Antibody Fv substitutions against the CUB domain of mouse suppressor of tumorigenicity 14 protein homolog

Target CUB domain: CGGFLSDTQGTFSSPYYPGHYPPNINCTWNIKVPNNRNVKVRFKLFYLVDPNVPVGSCTKDYVEINGEKYCGERSQFVVSSNSSKITVHFHSDHSYTDTGFLAEY

Starting Fv, with each chain numbered sequentially: VH: QVQLVQSGAELKKPGSSVKVSCKASGYFIAERTLNWVKQAPGQGLEWIGRIKASLGDIHYNQDFKDKATLTVDKSTNTAYMELSSLRSEDTAVYYCARWFDYSFYDWGQGTLVTVSS VL: DIQMTQSPSTLSASVGDRVTITCKASENIKKYLSWYQQKPGKAPKLLIYGASTLKTGVPSRFSGSGSGTDFTLTISSLQPDDFATYYCGQMYSRPRTFGQGTKVEVK

Predicted starting complex, target first:
Amino acid sequence: CGGFLSDTQGTFSSPYYPGHYPPNINCTWNIKVPNNRNVKVRFKLFYLVDPNVPVGSCTKDYVEINGEKYCGERSQFVVSSNSSKITVHFHSDHSYTDTGFLAEY
Amino acid sequence: QVQLVQSGAELKKPGSSVKVSCKASGYFIAERTLNWVKQAPGQGLEWIGRIKASLGDIHYNQDFKDKATLTVDKSTNTAYMELSSLRSEDTAVYYCARWFDYSFYDWGQGTLVTVSS
Amino acid sequence: DIQMTQSPSTLSASVGDRVTITCKASENIKKYLSWYQQKPGKAPKLLIYGASTLKTGVPSRFSGSGSGTDFTLTISSLQPDDFATYYCGQMYSRPRTFGQGTKVEVK
């Protein structure tokens, strides 16, 4: 899972999407668009386990971009970069899993 | 489009039980977190608990742990809340609500349960 | 449990008025505050989540602000459809808890 994504736009997802992602996985996507552009990642569908201890701590399963962690059952959102590159990290712990995510850049 | 349709009003005697249904359309109810909320006549809102059936994740407000039982039937896409040992203070409208964006995003229309001798 | 205190309990207003309702949490709930509207005989309806984000389809005259412990719901120009009871609810910790409600009624 993961890889280099060098097209001007495209999609990527958690493993087995729309099935449940596996436990104990770490995936990394390195996205590079043309140098004169800033890259955006839009999470079209996003369902990760959130322990709610406290809400938003994302201590189990998460997507991490620029040091920020995202988890939970969320409506569509966008993460923007100041550059033509962005790295998306996805982590799941040993426990329960969910549908995961579908993203486009 | 998400919709939650609840079962009709119930008139019950003290000591009996009731099972309120909440049928979902537009999504698979077992795959998402569903909450239940009580509103006694003329009163505010009180959280009962939540269920995410795909994970076996059920959590109750302490005040309801001996009163309510939450279940889901995947085959009919329907959630249930059973209230046991009914008393007059259990008279209320009961709502199911879908958890989304850290909120009670979509609500059922409510089910009035009246407990009277 | 986190206690939520709304004020005022009842508010009399006219169409066109700017209406402000406040909600105070007994503990820091960050931005995890939602506002709900309820009309008699109807289910609550989500207006705002995350303290300030409007649910799709909610009129732009509704706005929310605040973080931490102090939150505000504002209706910039009250419409006939806005006479209702409004509840805040904290979605930060379990159990989820709600304010006692603010009834907005015709002056």
């Amino acid at each position: 899972c993961g890889g280099f994504l060098s097209d001007t736009q495209g999609t990527f997802s958690s493993p087995y999407y729309p099935g449940h992602y596996p436990p104990n996985i770490n995936c990394t996507w390195n996205i590079k668009v043309p140098n004169n552009r800033n890259v955006k990642v839009r999470f079209k569908l996003f369902y990760l386990v959130d322990p709610n201890v406290p809400v938003g701590s994302c201590t189990k399963d998460y997507v991490e971009i620029n040091g920020e962690k995202y988890c939970g059952e969320r409506s569509q959102f966008v993460v923007s970069s100041n550059s033509s590159k962005i790295t998306v990290h996805f982590h799941s712990d040993h426990s329960y899993t969910d549908t995961g995510f579908l993203a486009e850049y | 489009q998400v919709q939650l349709v609840q079962s009709g009003a119930e008139l019950k005697k003290p000591g009996s039980s009731v099972k309120v249904s909440c049928k979902a359309s537009g999504y698979f109810i077992a795959e998402r977190t569903l909450n239940w909320v009580k509103q006694a006549p003329g009163q505010g809102l009180e959280w009962i608990g939540r269920i995410k059936a795909s994970l076996g994740d059920i959590h109750y407000n302490q005040d309801f742990k001996d009163k309510a039982t939450l279940t889901v039937d995947k085959s009919t896409n329907t959630a249930y809340m059973e209230l046991s040992s009914l008393r007059s203070e259990d008279t209320a409208v009961y709502y199911c609500a879908r958890w989304f964006d850290y909120s009670f995003y979509d609500w059922g229309q409510g089910t009035l349960v009246t407990v009277s001798s | 449990d986190i206690q939520m205190t709304q004020s005022p309990s009842t508010l009399s207003a006219s169409v066109g008025d700017r209406v402000t309702i406040t909600c105070k949490a007994s503990e820091n709930i960050k931005k995890y505050l939602s506002w709900y509207q309820q009309k008699p005989g109807k289910a609550p309806k989500l207006l705002i989540y995350g303290a300030s984000t409007l649910k799709t389809g909610v009129p732009s005259r509704f706005s929310g602000s605040g973080s931490g412990t102090d939150f505000t719901l504002t209706i910039s120009s009250l419409q006939p459809d806005d006479f209702a009871t409004y509840y805040c609810g904290q979605m930060y910790s379990r159990p989820r808890t709600f304010g006692q409600g603010t009834k907005v009624e015709v002056k």

All structures and binding changes here come from computational prediction, not from measurement.

1. The first mutant changes heavy-chain phenylalanine 100 to isoleucine in CDR-H3, where the ring lies against target Tyr47, Glu73, Arg74 and Ser75. Applied to the starting design, the substitution is predicted to favor binding strongly, and it becomes the baseline. Ile100 gives up Tyr47 but keeps the others, while target Glu73 gains a salt bridge from heavy-chain Arg32 and a backbone hydrogen bond from heavy-chain Thr33. A smaller aliphatic side chain probably lets the loops settle better around Glu73.

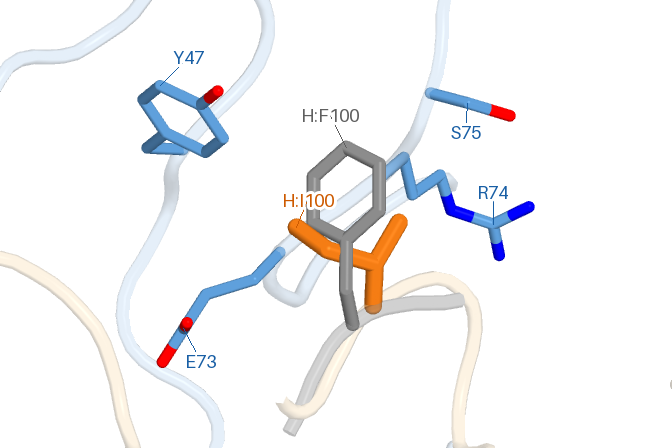
Heavy-chain phenylalanine 100 (old side chain, gray) to isoleucine (new, orange), with target Tyr47, Glu73, Arg74 and Ser75 in blue. These views use one predicted model apiece and draw its polar contacts as dashes; a bond that most other predictions lack is treated as absent in the text.

2. Light-chain isoleucine 29 to valine trims a CDR-L1 residue with no stable target contact. The variant shows essentially unchanged predicted binding, so the baseline stays. Valine does not engage the target either.

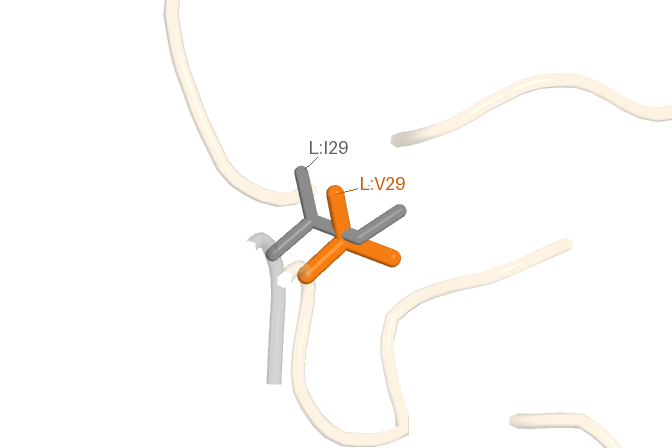
Light-chain isoleucine 29 to valine, with no target residue close enough to draw.

3. Light-chain arginine 94 to leucine replaces a CDR-L3 residue that only grazes target Pro51, Asn52 and Val53. With it, the modelled complex seems about as tightly bound, and the substitution is set aside. Leu94 does rest against Val53, but that hydrophobic contact alone apparently adds little.

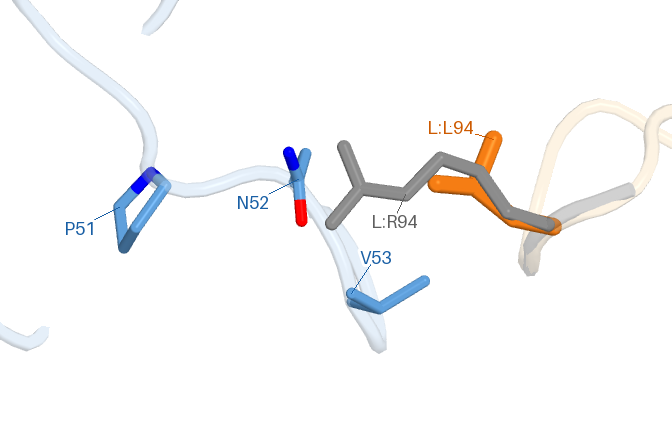
Light-chain arginine 94 to leucine, beside target Pro51, Asn52 and Val53.

4. This mutant combines heavy-chain isoleucine 100 to leucine with light-chain arginine 94 to leucine and arginine 96 to tryptophan. Ile100 touches target Glu73 through Ser75, while both arginines skim the target's Pro51 to Val55 loop. Judged against the baseline, the predicted hold is firmer, and all three are carried forward. Leu100 keeps the same partners, Leu94 meets Val53 and Trp96 meets Val55. Heavy-chain Trp99 now touches Glu73, which heavy-chain Arg32 leaves while gaining a hydrogen bond to target Thr99. Nonpolar groups plausibly suit the valines better than arginines do, though no single substitution can take the credit.

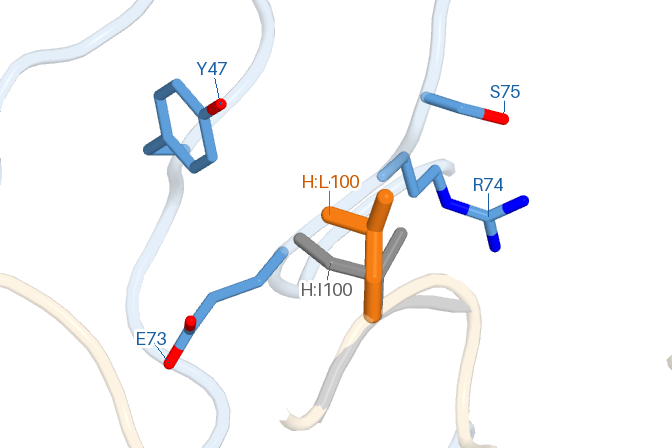
Heavy-chain isoleucine 100 to leucine, with target Tyr47, Glu73, Arg74 and Ser75.

5. Next come heavy-chain leucine 55 to asparagine and leucine 100 to tyrosine, plus light-chain tyrosine 92 to phenylalanine. Leu55, in CDR-H2, leans on target Tyr96, Leu100 on Glu73 through Ser75, and Tyr92 on Pro54, with a backbone hydrogen bond to target Val55. Together the substitutions are predicted to disfavor binding strongly and are dropped. Those contacts survive and Tyr100 adds target Tyr47, but heavy-chain Trp99 loses Glu73. An aromatic ring at position 100 is a reasonable suspect, given the first mutant, although the other changes may contribute.

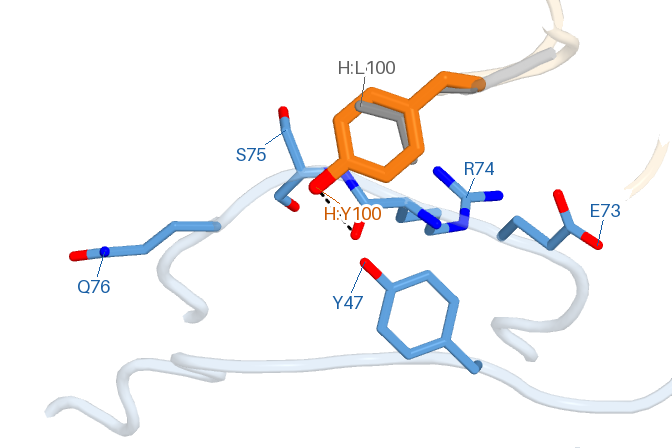
Heavy-chain leucine 100 to tyrosine, with target Tyr47 and Glu73 through Gln76.

6. Heavy-chain arginine 32 to serine and lysine 52 to tyrosine accompany light-chain tyrosine 32 to glutamine. Arg32, in CDR-H1, touches target Tyr47, pairs with Asp98 and hydrogen-bonds Thr99. Lys52 bridges target Glu73 and Asp98, and Tyr32 covers target Val55 and Gly56. The variant shows much poorer predicted binding and is discarded. It cannot be placed reliably on the target, so its contacts are unknown. Removing two positive charges from beside an acidic patch is a likely cost.

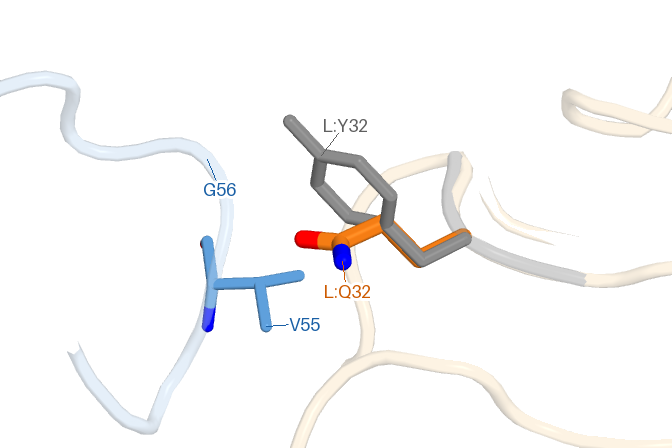
Light-chain tyrosine 32 to glutamine, laid onto the baseline's pose beside target Val55 and Gly56.

7. Three heavy-chain substitutions come together: arginine 32 to leucine, threonine 33 to aspartate and tyrosine 102 to tryptophan. Arg32 pairs with target Asp98, and Thr33 hydrogen-bonds target Glu73. Tyr102 touches target Val55 and hydrogen-bonds Asp50 and the Cys71 backbone. With these changes, the modelled complex seems far more loosely bound, and the baseline stands. No trustworthy arrangement emerges, but Asp33 could repel Glu73, leucine cannot form a salt bridge, and tryptophan lacks the tyrosine hydroxyl.

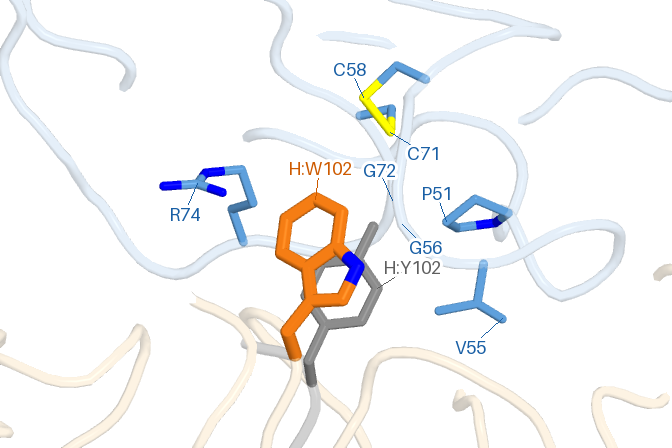
Heavy-chain tyrosine 102 to tryptophan, with target residues including Pro51, Val55, Cys71 and Arg74.

8. Heavy-chain leucine 34 to asparagine and leucine 55 to phenylalanine join light-chain serine 93 to asparagine. Leu34 has no lasting contact, Leu55 touches target Tyr96, and Ser93 brushes target Val53 and Pro54. Against the baseline, the predicted hold is neither firmer nor looser, so none is kept. Asn34 stays out of contact, Phe55 adds target Val49, and Asn93 settles against Val53 and Pro54. Losses elsewhere, including the bond from heavy-chain Arg32 to target Thr99, may offset the gains.

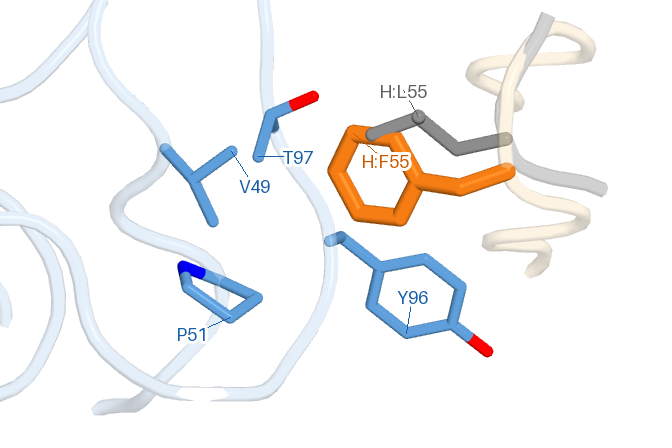
Heavy-chain leucine 55 to phenylalanine, with target Val49, Pro51, Tyr96 and Thr97.

9. Heavy-chain leucine 55 to phenylalanine returns with heavy-chain aspartate 101 to tryptophan and light-chain tyrosine 32 to asparagine. Leu55 touches target Tyr96, and Tyr32 covers target Val55 and Gly56. Asp101 lies along target Arg74 and Ser75, hydrogen-bonding Ser75 and pairing backbones with Glu73. Applied to the baseline, the set is expected to disfavor binding heavily and is rejected. The binding geometry is uncertain. Since Phe55 is tolerated in mutant 8, suspicion falls on bulky Trp101 disrupting a polar fit, or on the lost light-chain ring.

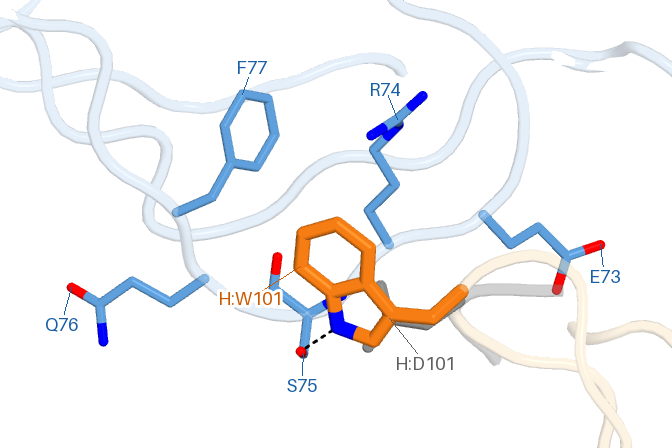
Heavy-chain aspartate 101 to tryptophan, with target Glu73 through Phe77.

10. This mutant has heavy-chain threonine 33 to alanine and leucine 100 to isoleucine, plus light-chain tyrosine 49 to phenylalanine in the framework. Thr33 hydrogen-bonds target Glu73, Tyr49 hydrogen-bonds target Ser75, and Leu100 touches both partners and Arg74. The variant shows poorer predicted binding and is not kept. Ala33 loses its contact, Phe49 only grazes Ser75, and Ile100 trades Glu73 for target Tyr47. The two missing hydroxyls are the simplest explanation, though neither is tested alone.

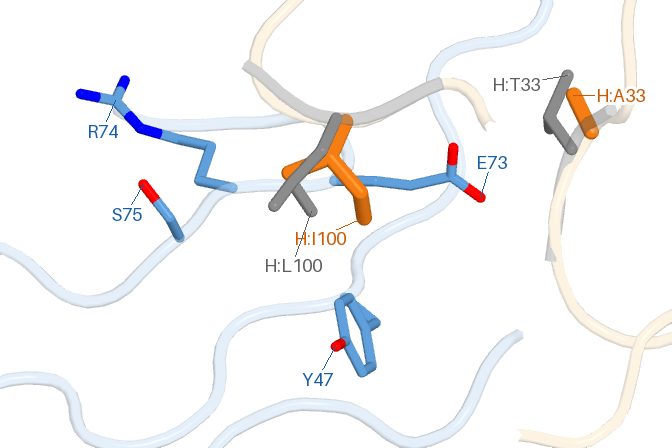
Heavy-chain leucine 100 to isoleucine and threonine 33 to alanine, with target Tyr47 and Glu73 through Ser75.

11. Heavy-chain leucine 55 to proline comes with light-chain serine 93 to asparagine and tryptophan 96 to phenylalanine. On the target, Leu55 touches Tyr96, Ser93 skims Val53 and Pro54, and Trp96 touches Val55. The modelled complex seems just as tightly bound, leaving the baseline in place. Pro55 still meets Tyr96 and Asn93 rests on Pro54, but Phe96 loses steady contact. Gains and losses may cancel, and the tryptophan appears replaceable in this setting.

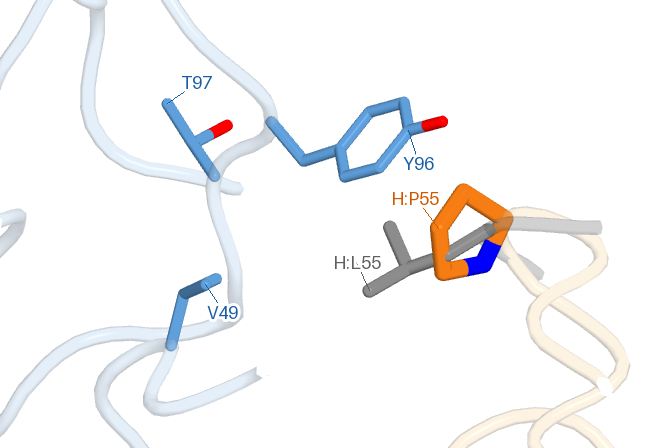
Heavy-chain leucine 55 to proline, with target Val49, Tyr96 and Thr97.

12. Heavy-chain arginine 32 to lysine and tyrosine 102 to histidine are combined with light-chain leucine 94 to proline. Arg32 engages target Tyr47, Asp98 and Thr99, Tyr102 engages target Asp50, Val55 and Cys71, and Leu94 covers target Val53. Judged against the baseline, the predicted hold is far looser, and the mutant is dropped. Lys32 keeps only Tyr47, His102 keeps only Val55, and Pro94 hardly reaches the target. Heavy-chain Glu31 also loses its hydrogen bond to target His20. The shorter side chains probably cannot span the distances those polar contacts require.

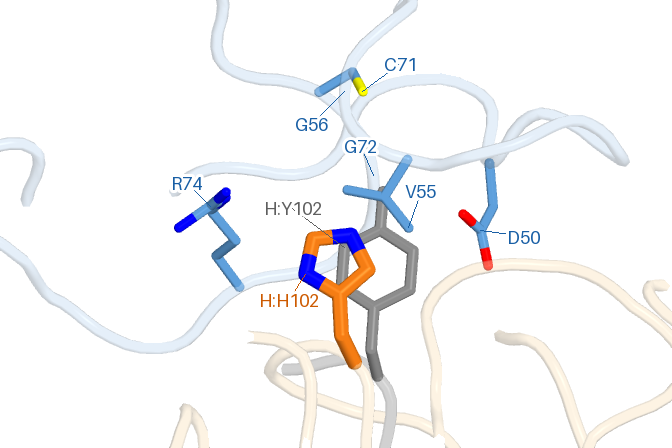
Heavy-chain tyrosine 102 to histidine, with target residues including Asp50, Val55 and Cys71.

13. Heavy-chain phenylalanine 28 to proline alters a CDR-H1 position with no persistent target contact. Applied to the baseline, it is predicted to be binding-neutral and is not adopted. Pro28 likewise stays off the target, suggesting that the ring contributes little to the interface.

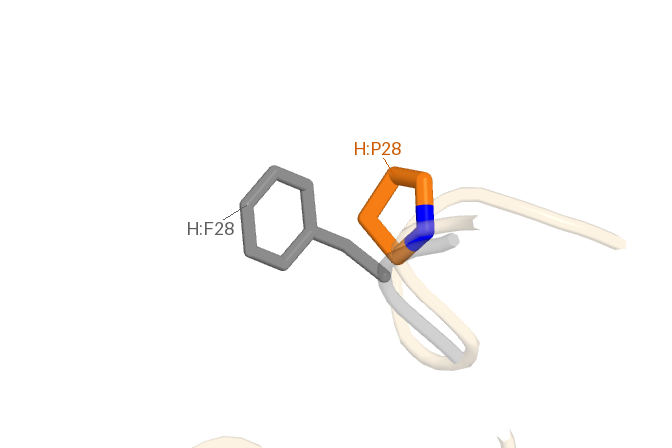
Heavy-chain phenylalanine 28 to proline, with no target residue near enough to show.

14. Heavy-chain arginine 32 to lysine and leucine 100 to aspartate accompany light-chain tyrosine 92 to phenylalanine. On the target, Arg32 engages Tyr47, Asp98 and Thr99, Leu100 lies on Glu73 through Ser75, and Tyr92 meets Pro54 and Val55. The variant shows much poorer predicted binding and is discarded. Its placement is too uncertain to read contacts from. Aspartate would put a negative charge beside Glu73, and lysine may again miss Asp98.

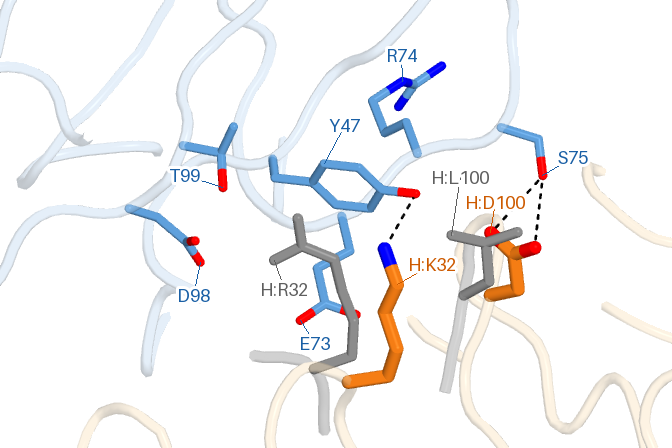
Heavy-chain leucine 100 to aspartate and arginine 32 to lysine, with target Tyr47, Glu73 through Ser75, Asp98 and Thr99.

15. Heavy-chain phenylalanine 28 to proline is combined with light-chain isoleucine 29 to valine and serine 93 to asparagine. The first two lack stable contacts, and Ser93 brushes target Val53 and Pro54. With all three, the modelled complex seems more tightly bound and becomes the baseline. Asn93 rests on Pro54, light-chain Trp96 adds Val53, and heavy-chain Arg50 hydrogen-bonds the target Pro51 backbone, while light-chain Tyr32 loses target Gly56. Each substitution appears earlier in a neutral mutant, and mutant 8 makes similar gains, so the contacts do not fully explain this result.

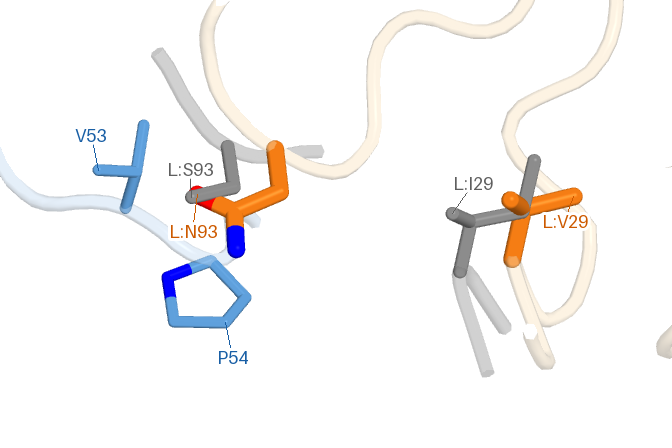
Light-chain serine 93 to asparagine and isoleucine 29 to valine, with target Val53 and Pro54.

16. Heavy-chain arginine 32 to tyrosine changes only the residue that touches target Tyr47, pairs with Asp98 and hydrogen-bonds Thr99. Against the new baseline, the predicted hold is far looser, so arginine stays. Tyr32 keeps Tyr47 but neither polar interaction, and heavy-chain Arg50 loses target Pro51. Packing alone seems a poor replacement for the charge and hydrogen bonding of the guanidinium group.

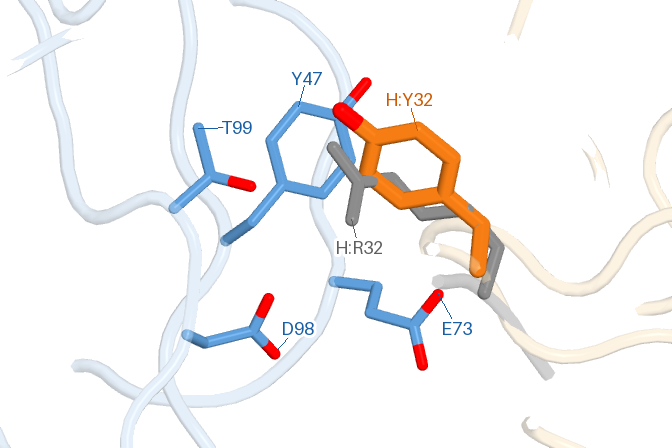
Heavy-chain arginine 32 to tyrosine, with target Tyr47, Glu73, Asp98 and Thr99.

The best design overall is mutant 15, predicted to bind far better than the start, with a confidently modelled interface. It carries heavy-chain Pro28 and Leu100 and light-chain Val29, Asn93, Leu94 and Trp96.

Final Fv: VH: QVQLVQSGAELKKPGSSVKVSCKASGYPIAERTLNWVKQAPGQGLEWIGRIKASLGDIHYNQDFKDKATLTVDKSTNTAYMELSSLRSEDTAVYYCARWLDYSFYDWGQGTLVTVSS VL: DIQMTQSPSTLSASVGDRVTITCKASENVKKYLSWYQQKPGKAPKLLIYGASTLKTGVPSRFSGSGSGTDFTLTISSLQPDDFATYYCGQMYNLPWTFGQGTKVEVK

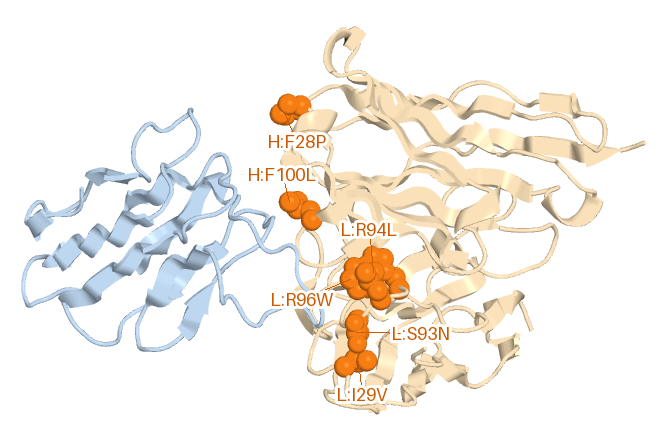
The whole final complex, with the target pale blue, the binder pale orange and side chains that differ from the start as orange spheres.

For this target, the predictions favor a heavy chain that meets target Glu73 and Asp98 with positive charge and hydrogen bonds, supplied by Arg32, Thr33 and Lys52. At heavy-chain position 100 they favor leucine or isoleucine. Heavy-chain Asp101 and light-chain Tyr49 provide hydrogen bonds to target Ser75, and heavy-chain Tyr102 reaches target Asp50 and Cys71. The evidence is cleanest at heavy-chain positions 32 and 100, where single substitutions have large effects.

Along target Val53, Pro54 and Val55, the predictions favor a mostly aromatic and nonpolar light-chain surface, built here from Tyr32, Tyr92, Leu94 and Trp96, with Asn93 alongside. Heavy-chain position 55, against target Tyr96, appears to accept several nonpolar shapes. The changes to avoid are replacing heavy-chain Arg32, putting an aromatic ring at heavy-chain position 100 and, judging from combined substitutions, adding acids beside target Glu73 or removing the side chains that hydrogen-bond to the target.